Q: The target is an RNase H type-1 domain-containing protein: MIPVDVTVRVDGASRGNPGPSGAGAVVEFGDGRAPKELCAYLGETTNNVAEYRALLLALEEAARHEVSSLTVHSDSELLVRQLRGEYKVKAEHLRPLHAEAWRRLRVFPEVRILHVPREENRRADSLANLAIDQHRKG

The starting nanobody, numbered sequentially rather than by an antibody scheme, is: EVQLVESGGGLVQPGGSLRLSCAASDYISRFNMMGWYRQAPGKGREFVAAIFSDGLIDYADSVKGRFTISRDNSKNTVYLQMNSLRAEDTAVYYCAAKRFGPKPSAYWGQGTQVTVSS

Modelled complex:
């Protein structure tokens, strides 16, 4: 398979902080393949944990492909700046998630981390909320 | 433009040791990650070891316990100490420097050959 440019769009949702939380991710391929849509219910946790867990969900999927470059889109300023090394990760519960995110990013030849406005991240948001809604209905 | 120059490769017997060096033309503290990758003939490039700007270190399972990555910021150099070398460690070893920013920023050296044979 020829290496492909991949874009991941990630969003965490939390109903309360902490509260029921979900992860949503869209994995887009630069070769015309249909995007892969992912979601997971996270249990009771915080907004920032949900943002990181959504990223990890997306990175796990991206790593299953021959990727030439990876672009990450997130509407979380904290996630983006922590991944870029611009913000210290002081919260103890976020440190292992950040460390794991950096470990997973190492496999990609090129990585670009972008903050996007919330309105440009609507499908990932919808997937995160779907995970919560499906869990609540059983 | 950042240039990375690897050195220290060579021919060594199984069980032997080598130390690889990677000299950078810019401050290595400016990168989120410095790392070592390797490529054996007919295979893809695989991760070996990384040291991140916050001091986190990670290794591939296949080298854990045998290889040690380290850095010297004053010399802008990253090292890979390889002990207990095996035939399967034979590869071209590449140094990489990566910045996780809004624009792709990855730099690769030209590689140094490591050959483990009796």
């Amino acid at each position: 398979m020829i290496p492909v440019d991949v874009t991941v769009r990630v969003d965490g949702a939390s109903r309360g902080n902490p509260g029921p939380s979900g992860a949503g991710a869209v994995v887009e391929f630069g070769d015309g393949r249909a995007p892969k849509e992912l979601c997971a219910y996270l249990g009771e946790t915080t907004n920032n944990v949900a943002e990181y867990r959504a990223l990890l969900l997306a990175l796990e999927e991206a790593a299953r492909h021959e990727v030439s470059s990876l672009t990450v889109h997130s509407d979380s300023e904290l996630l983006v700046r922590q991944l870029r090394g611009e913000y210290k990760v002081k919260a103890e519960h976020l440190r292992p998630l950040h460390a794991e995110a950096w470990r997973r990013l190492r496999v990609f030849p090129e990585v670009r981390i972008l903050h996007v406005p919330r309105e440009e991240n609507r499908r990932a948001d919808s997937l995160a909320n779907l995970a919560i809604d499906q869990h609540r209905k059983g | 433009e950042v240039q990375l120059v690897e050195s220290g490769g060579g021919l060594v017997q199984p069980g032997g040791s080598l130390r690889l060096s990677c000299a950078a033309s810019d401050y290595i503290s400016r990168f989120n990650m410095m790392g070592w990758y390797r490529q054996a003939p007919g295979k893809g490039r695989e991760f070996v070891a990384a040291i991140f700007s916050d001091g986190l270190i990670d290794y591939a399972d296949s080298v854990k316990g045998r290889f040690t990555i380290s850095r010297d910021n004053s010399k802008n150099t990253v090292y890979l100490q390889m002990n207990s070398l095996r035939a399967e460690d034979t590869a071209v070893y590449y140094c990489a420097a990566k910045r996780f920013g809004p624009k792709p920023s990855a730099y690769w050296g030209q590689g140094t050959q490591v050959t483990v044979s009796s």

A: All structures and outcomes here come from computation, and none has been checked by experiment.

Q: What does N32L/P104K, in CDR1 and CDR3, do?

A: It is computed to be unfavorable. Binder N32 hydrogen-bonds to the backbone of target R84; leucine rests against R84 and target W102, but its side chain cannot make that bond. Binder P104 lies against target E110 and R112, which lysine only grazes. Either loss could matter, and the starting design stays.

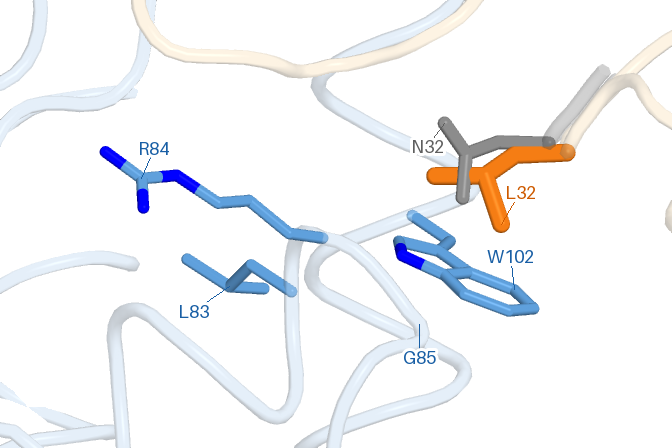
N32L is shown near target R84 and W102, with the old side chain gray, the new one orange and target residues blue. These views use one predicted model apiece and draw its polar contacts as dashes; the description keeps to bonds found in a majority of the models.

Q: What about M33F in CDR1 with R99N/P104K in CDR3?

A: The predicted effect is strongly negative. Binder positions 33 and 99 keep similar contacts, with target R106 and faintly V111. Lysine 104 loses proline's hold on target E110 and R112, and binder K98 loses its bond to the target's R106 backbone. Both mutants containing P104K fare poorly, hinting that the rigid ring suits this strand.

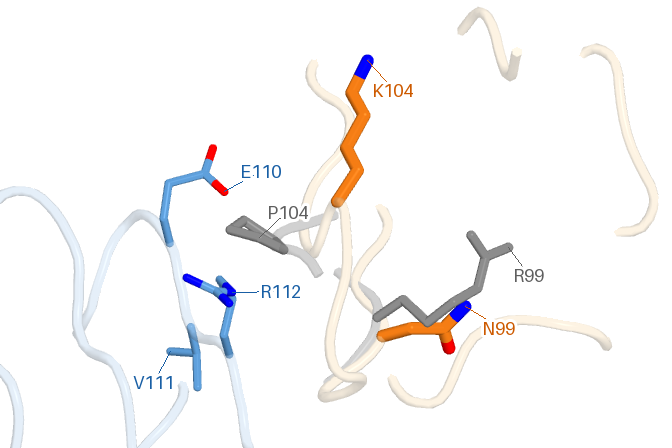
P104K and R99N are shown with target E110, V111 and R112.

Q: And D54E/G101Y/S105A, spanning CDR2 and CDR3?

A: Binding is predicted to weaken greatly. The mutant cannot be placed reliably, so its contacts are unknown. In the working design, D54 touches target W102, S105 brushes target E110, and G101 bonds backbone to backbone with target I113. Tyrosine may be too bulky for that close approach.

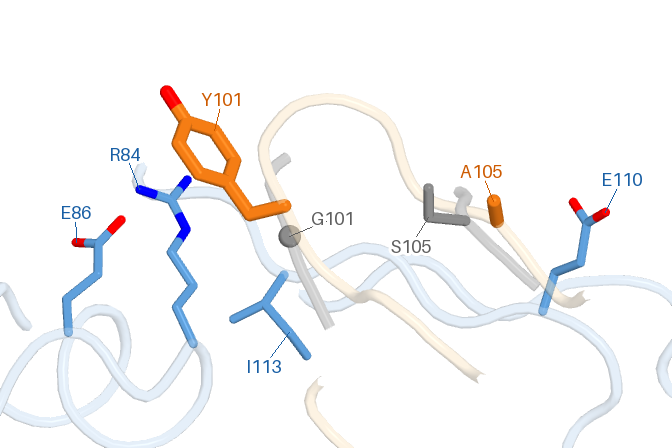
G101Y and S105A are shown with target R84, E86, E110 and I113.

Q: How does D58E/F100H, in the same two loops, fare?

A: It is computed to be very unfavorable, with no dependable binding arrangement. Binder D58 forms a salt bridge with target R106, and glutamate keeps the charge but changes the reach. Binder F100 sits against target W102, L105 and V111, a hydrophobic patch that probably suits polar histidine less well.

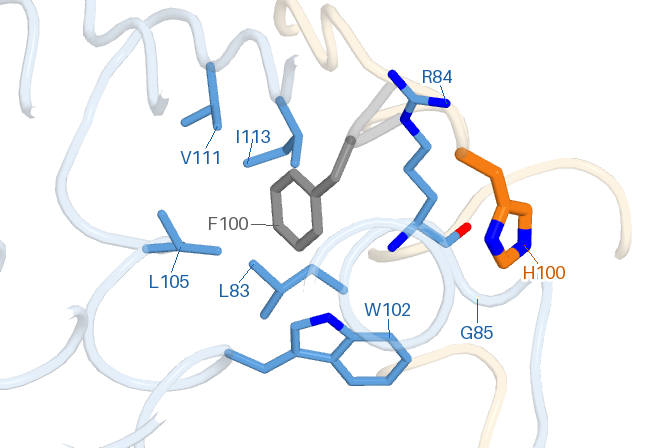
F100H is overlaid on the earlier pose, among target residues including W102, L105 and V111.

Q: What happens with K98R/G101L/P104Y, all in CDR3?

A: The predicted effect is heavily negative, and the nanobody's position becomes uncertain. Binder K98 normally bonds to the backbone of target R106 and F108, while G101 and P104 lie along the target's strand. Every replacement is larger, so crowding is plausible.

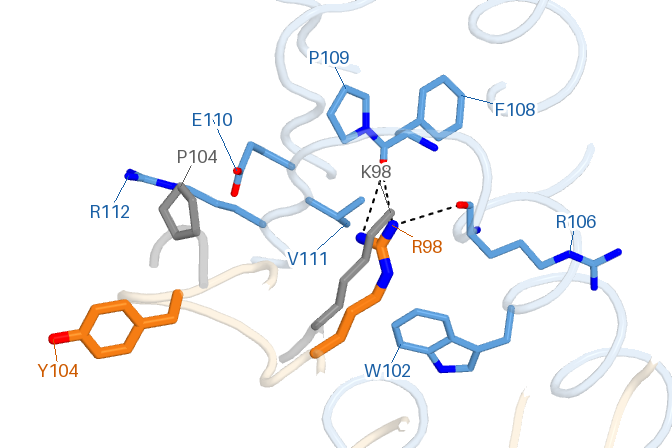
K98R and P104Y are shown with target R106, F108, E110, R112 and their neighbors.

Q: What about M33F/D58Y/A106S, one substitution in each CDR?

A: This is predicted to strengthen binding, and it becomes the working design. The nanobody shifts on the target. Binder position 58 gives up its salt bridge with target R106, but tyrosine lies against the helix at target H98, A99 and W102, hydrogen-bonding to H98 and the A99 backbone. A ring with a hydroxyl can supply both kinds of contact.

Binder F52 and S53 also gain contact with target G85, although binder K98 loses its bond to target R106. The new F33 and S106 touch the target only lightly. Tyrosine is thus the likeliest contributor, but no mutant isolates it.

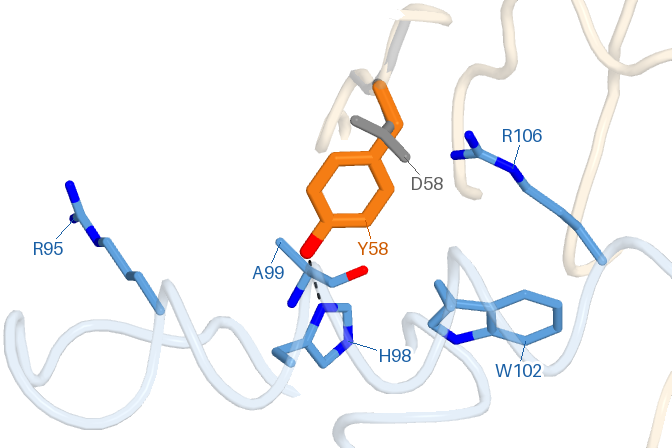
D58Y is shown near target H98, A99, W102 and R106, with the old binder overlaid on the new pose.

Q: What does F31Y/S105G, in CDR1 and CDR3, do to that design?

A: The predicted effect is positive, and both substitutions join the working design. Neither aromatic residue at binder position 31 has a lasting target contact, and glycine 105 merely brushes target E110, where serine had no stable contact. These contacts do not explain the gain, though glycine might let the loop settle differently.

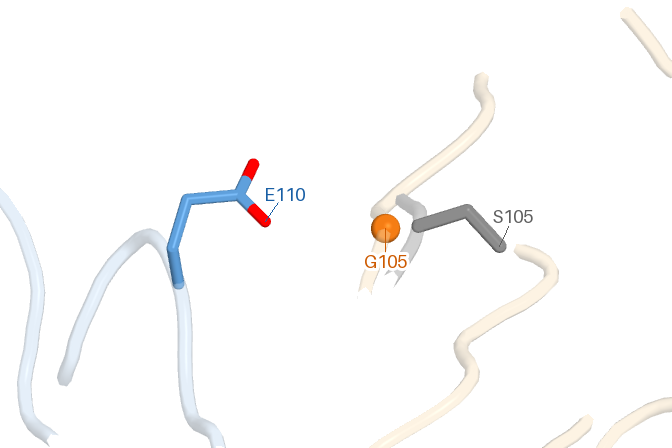
S105G is shown beside target E110.

Q: And Y59W/G101D, in CDR2 and CDR3?

A: It is computed to be highly unfavorable. Binder position 59 loses a faint contact with target R106. Aspartate 101 gains a salt bridge with target R84, where glycine barely reached. However, binder F100 loses its backbone bond to target I113, binder P102 leaves target L114, and framework Y37 loses its bond to the target's R106 backbone. The new charge pair may come at the cost of the loop's fit.

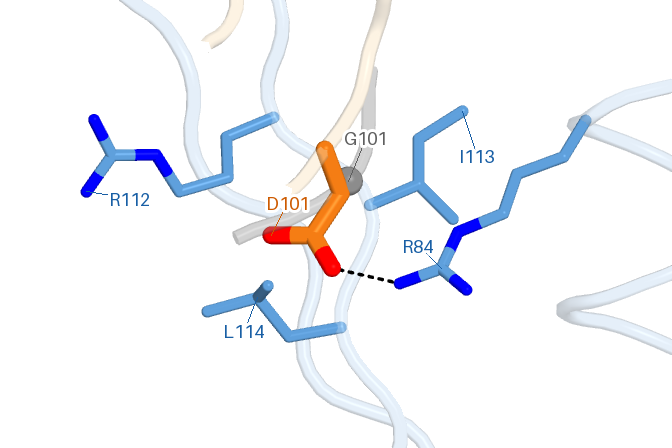
G101D is shown with target R84, R112, I113 and L114.

Q: How about F52K in CDR2 with G101L/P104Q in CDR3?

A: Binding is predicted to weaken sharply. The nanobody moves, with leucine 101 meeting target E86 and glutamine 104 bonding to the target's I113 backbone. Lysine 52 keeps phenylalanine's contact with target W102 but not with G85. Binder N32 and S53 also lose contacts around target R84 to E86, so the new interactions apparently fail to replace that grip.

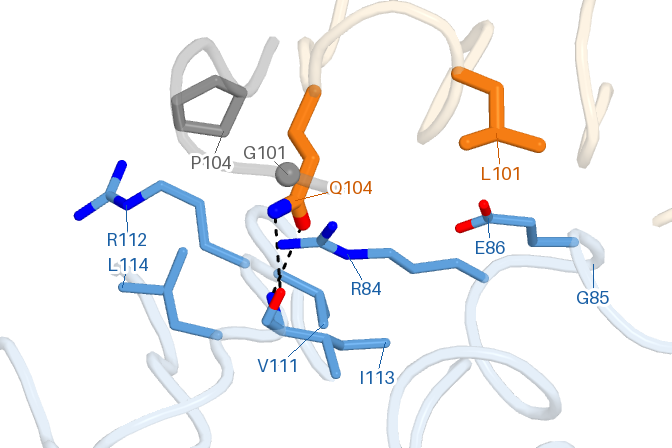
P104Q and G101L are shown with target R84 to E86 and V111 to L114.

Q: What comes of F52W/Y58N, both in CDR2?

A: The predicted effect is severely negative, and no trustworthy placement emerges. Asparagine can hydrogen-bond but lacks the ring that binder Y58 lays against target H98, A99 and W102. Tryptophan may also overfill the space that binder F52 occupies between target G85 and W102.

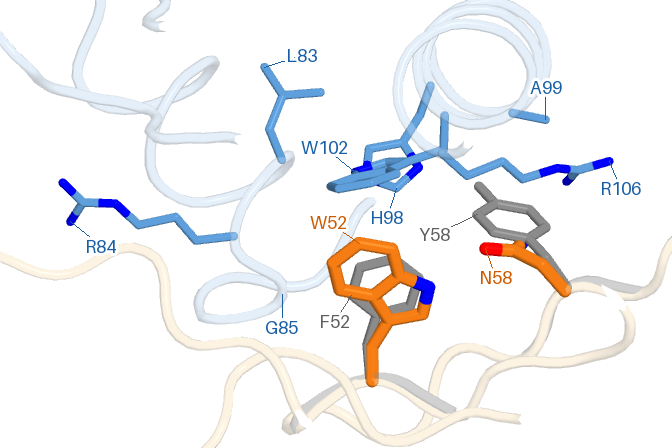
Y58N and F52W are overlaid on the earlier pose near target G85, H98, A99 and W102.

Q: And N32D/G105A, in CDR1 and CDR3?

A: This is computed to be very unfavorable. In the working design, N32 hydrogen-bonds to target E86 and the R84 backbone. Aspartate has a similar shape but lacks the donor group and brings a negative charge close to E86, which probably repels it. Alanine 105 also loses glycine's slight contact with target E110.

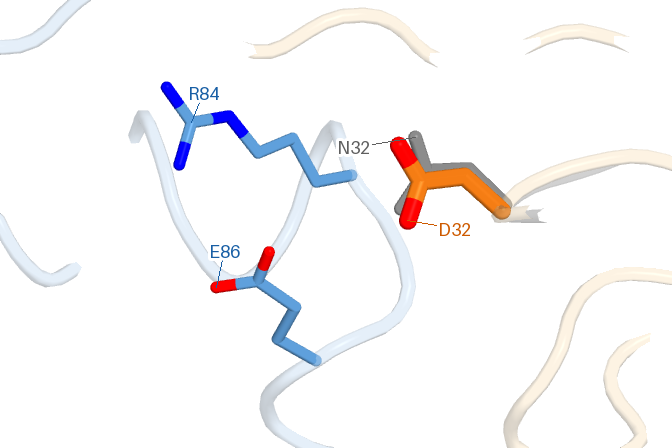
N32D is shown with target R84 and E86.

Q: What about F52L/Y59K in CDR2 with G101F in CDR3?

A: A large weakening of binding is predicted. Leucine 52 still reaches target W102 but not G85, and lysine 59 loses the light touch on target R106. Phenylalanine 101 leans on target R84, while binder P102 leaves target L114. Binder N32 and Y58 also lose bonds, to target E86 and A99 respectively. Again, added bulk at 101 accompanies losses nearby.

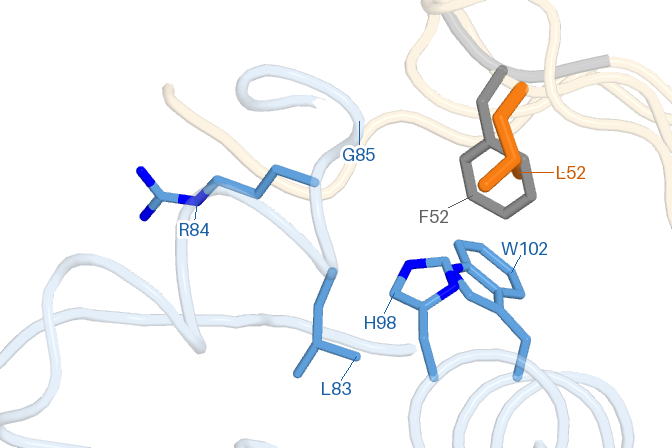
F52L is shown among target L83, R84, G85, H98 and W102.

Q: How does F52V/Y58F/Y59H, all in CDR2, turn out?

A: The predicted effect is strongly negative, with the binding geometry unresolved. Phenylalanine 58 keeps the ring but lacks tyrosine's hydrogen-bonding hydroxyl at the target helix. Valine 52 may be too short to span target G85 and W102. Binder Y59 has little contact to lose, but the three effects cannot be separated.

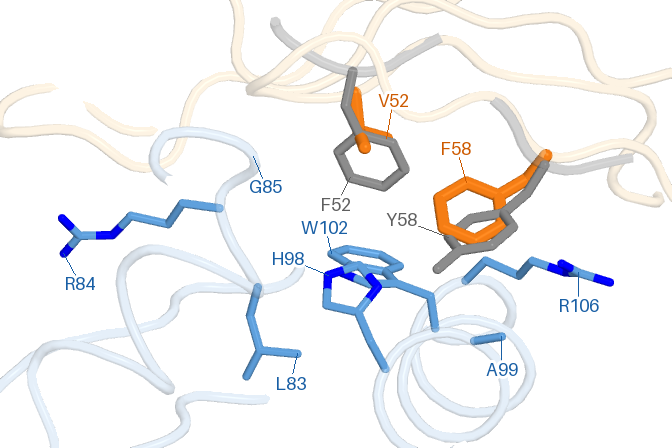
Y58F and F52V are overlaid on the earlier pose near target G85, H98, A99 and W102.

Q: And L56N in CDR2 with R99Q/F100Y in CDR3?

A: It is computed to be unfavorable. Binder positions 56 and 99 still only skim target H98 and V111, respectively. Tyrosine 100 keeps phenylalanine's contacts with target V111 and I113 but loses those with R84 and W102, perhaps because its hydroxyl fits poorly in this largely hydrophobic site. Binder N32, Y37 and S106 each lose hydrogen bonding too.

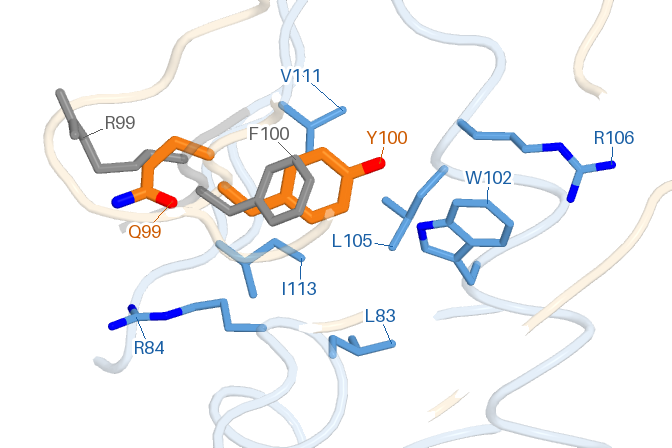
F100Y and R99Q are shown with target residues including R84, W102, V111 and I113.

Q: What does D54T/Y59E in CDR2 with R99F in CDR3 do?

A: It is predicted to weaken binding substantially. Threonine 54 stays against target G85 and K88 and adds E86, but loses the backbone bond to G85. It also removes a negative charge that may complement K88. Binder position 59 loses its faint contact with target R106, and 99 still just grazes target V111. These modest changes do not fully explain so large a drop.

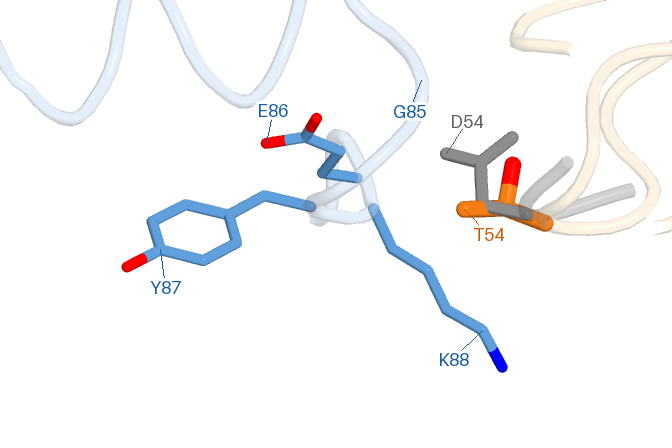
D54T is shown with target G85, E86, Y87 and K88.

Q: Which design is best overall?

A: The one carrying F31Y/M33F/D58Y/S105G/A106S, which is computed to be far more favorable than the start and has a confidently modelled interface: EVQLVESGGGLVQPGGSLRLSCAASDYISRYNFMGWYRQAPGKGREFVAAIFSDGLIYYADSVKGRFTISRDNSKNTVYLQMNSLRAEDTAVYYCAAKRFGPKPGSYWGQGTQVTVSS

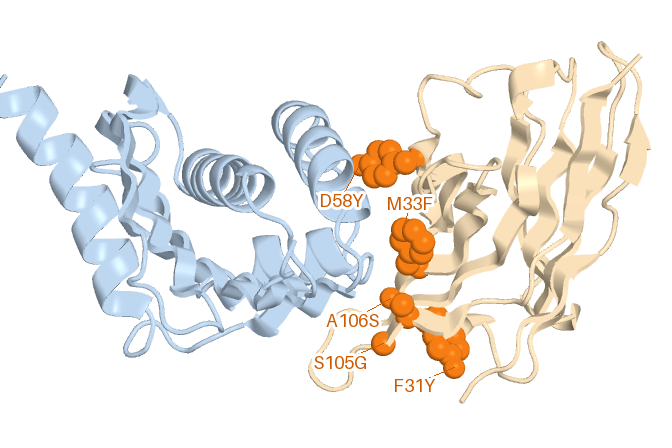
The final complex is shown with the target pale blue, the binder pale orange and the substituted side chains as orange spheres.

Q: What does this target want from a binder?

A: The predictions favor aromatic residues around target W102: tyrosine at binder 58, which also hydrogen-bonds to the helix, and phenylalanine at 52 and 100. The target's R84 to K88 loop suits a neutral hydrogen-bond donor at binder 32, together with S53 and D54.

From target P109 to L114, they favor a close-fitting CDR3, with hydrogen bonds from K98, the F100 backbone and S106, glycines at 101 and 105, and prolines at 102 and 104. Framework Y37 and F47 hold target R106.

They disfavor a negative charge beside target E86, a side chain at binder 101, and replacing the rings at binder 52, Y58, 100 or 104. Because every mutant combines substitutions, these preferences for individual positions remain inferences.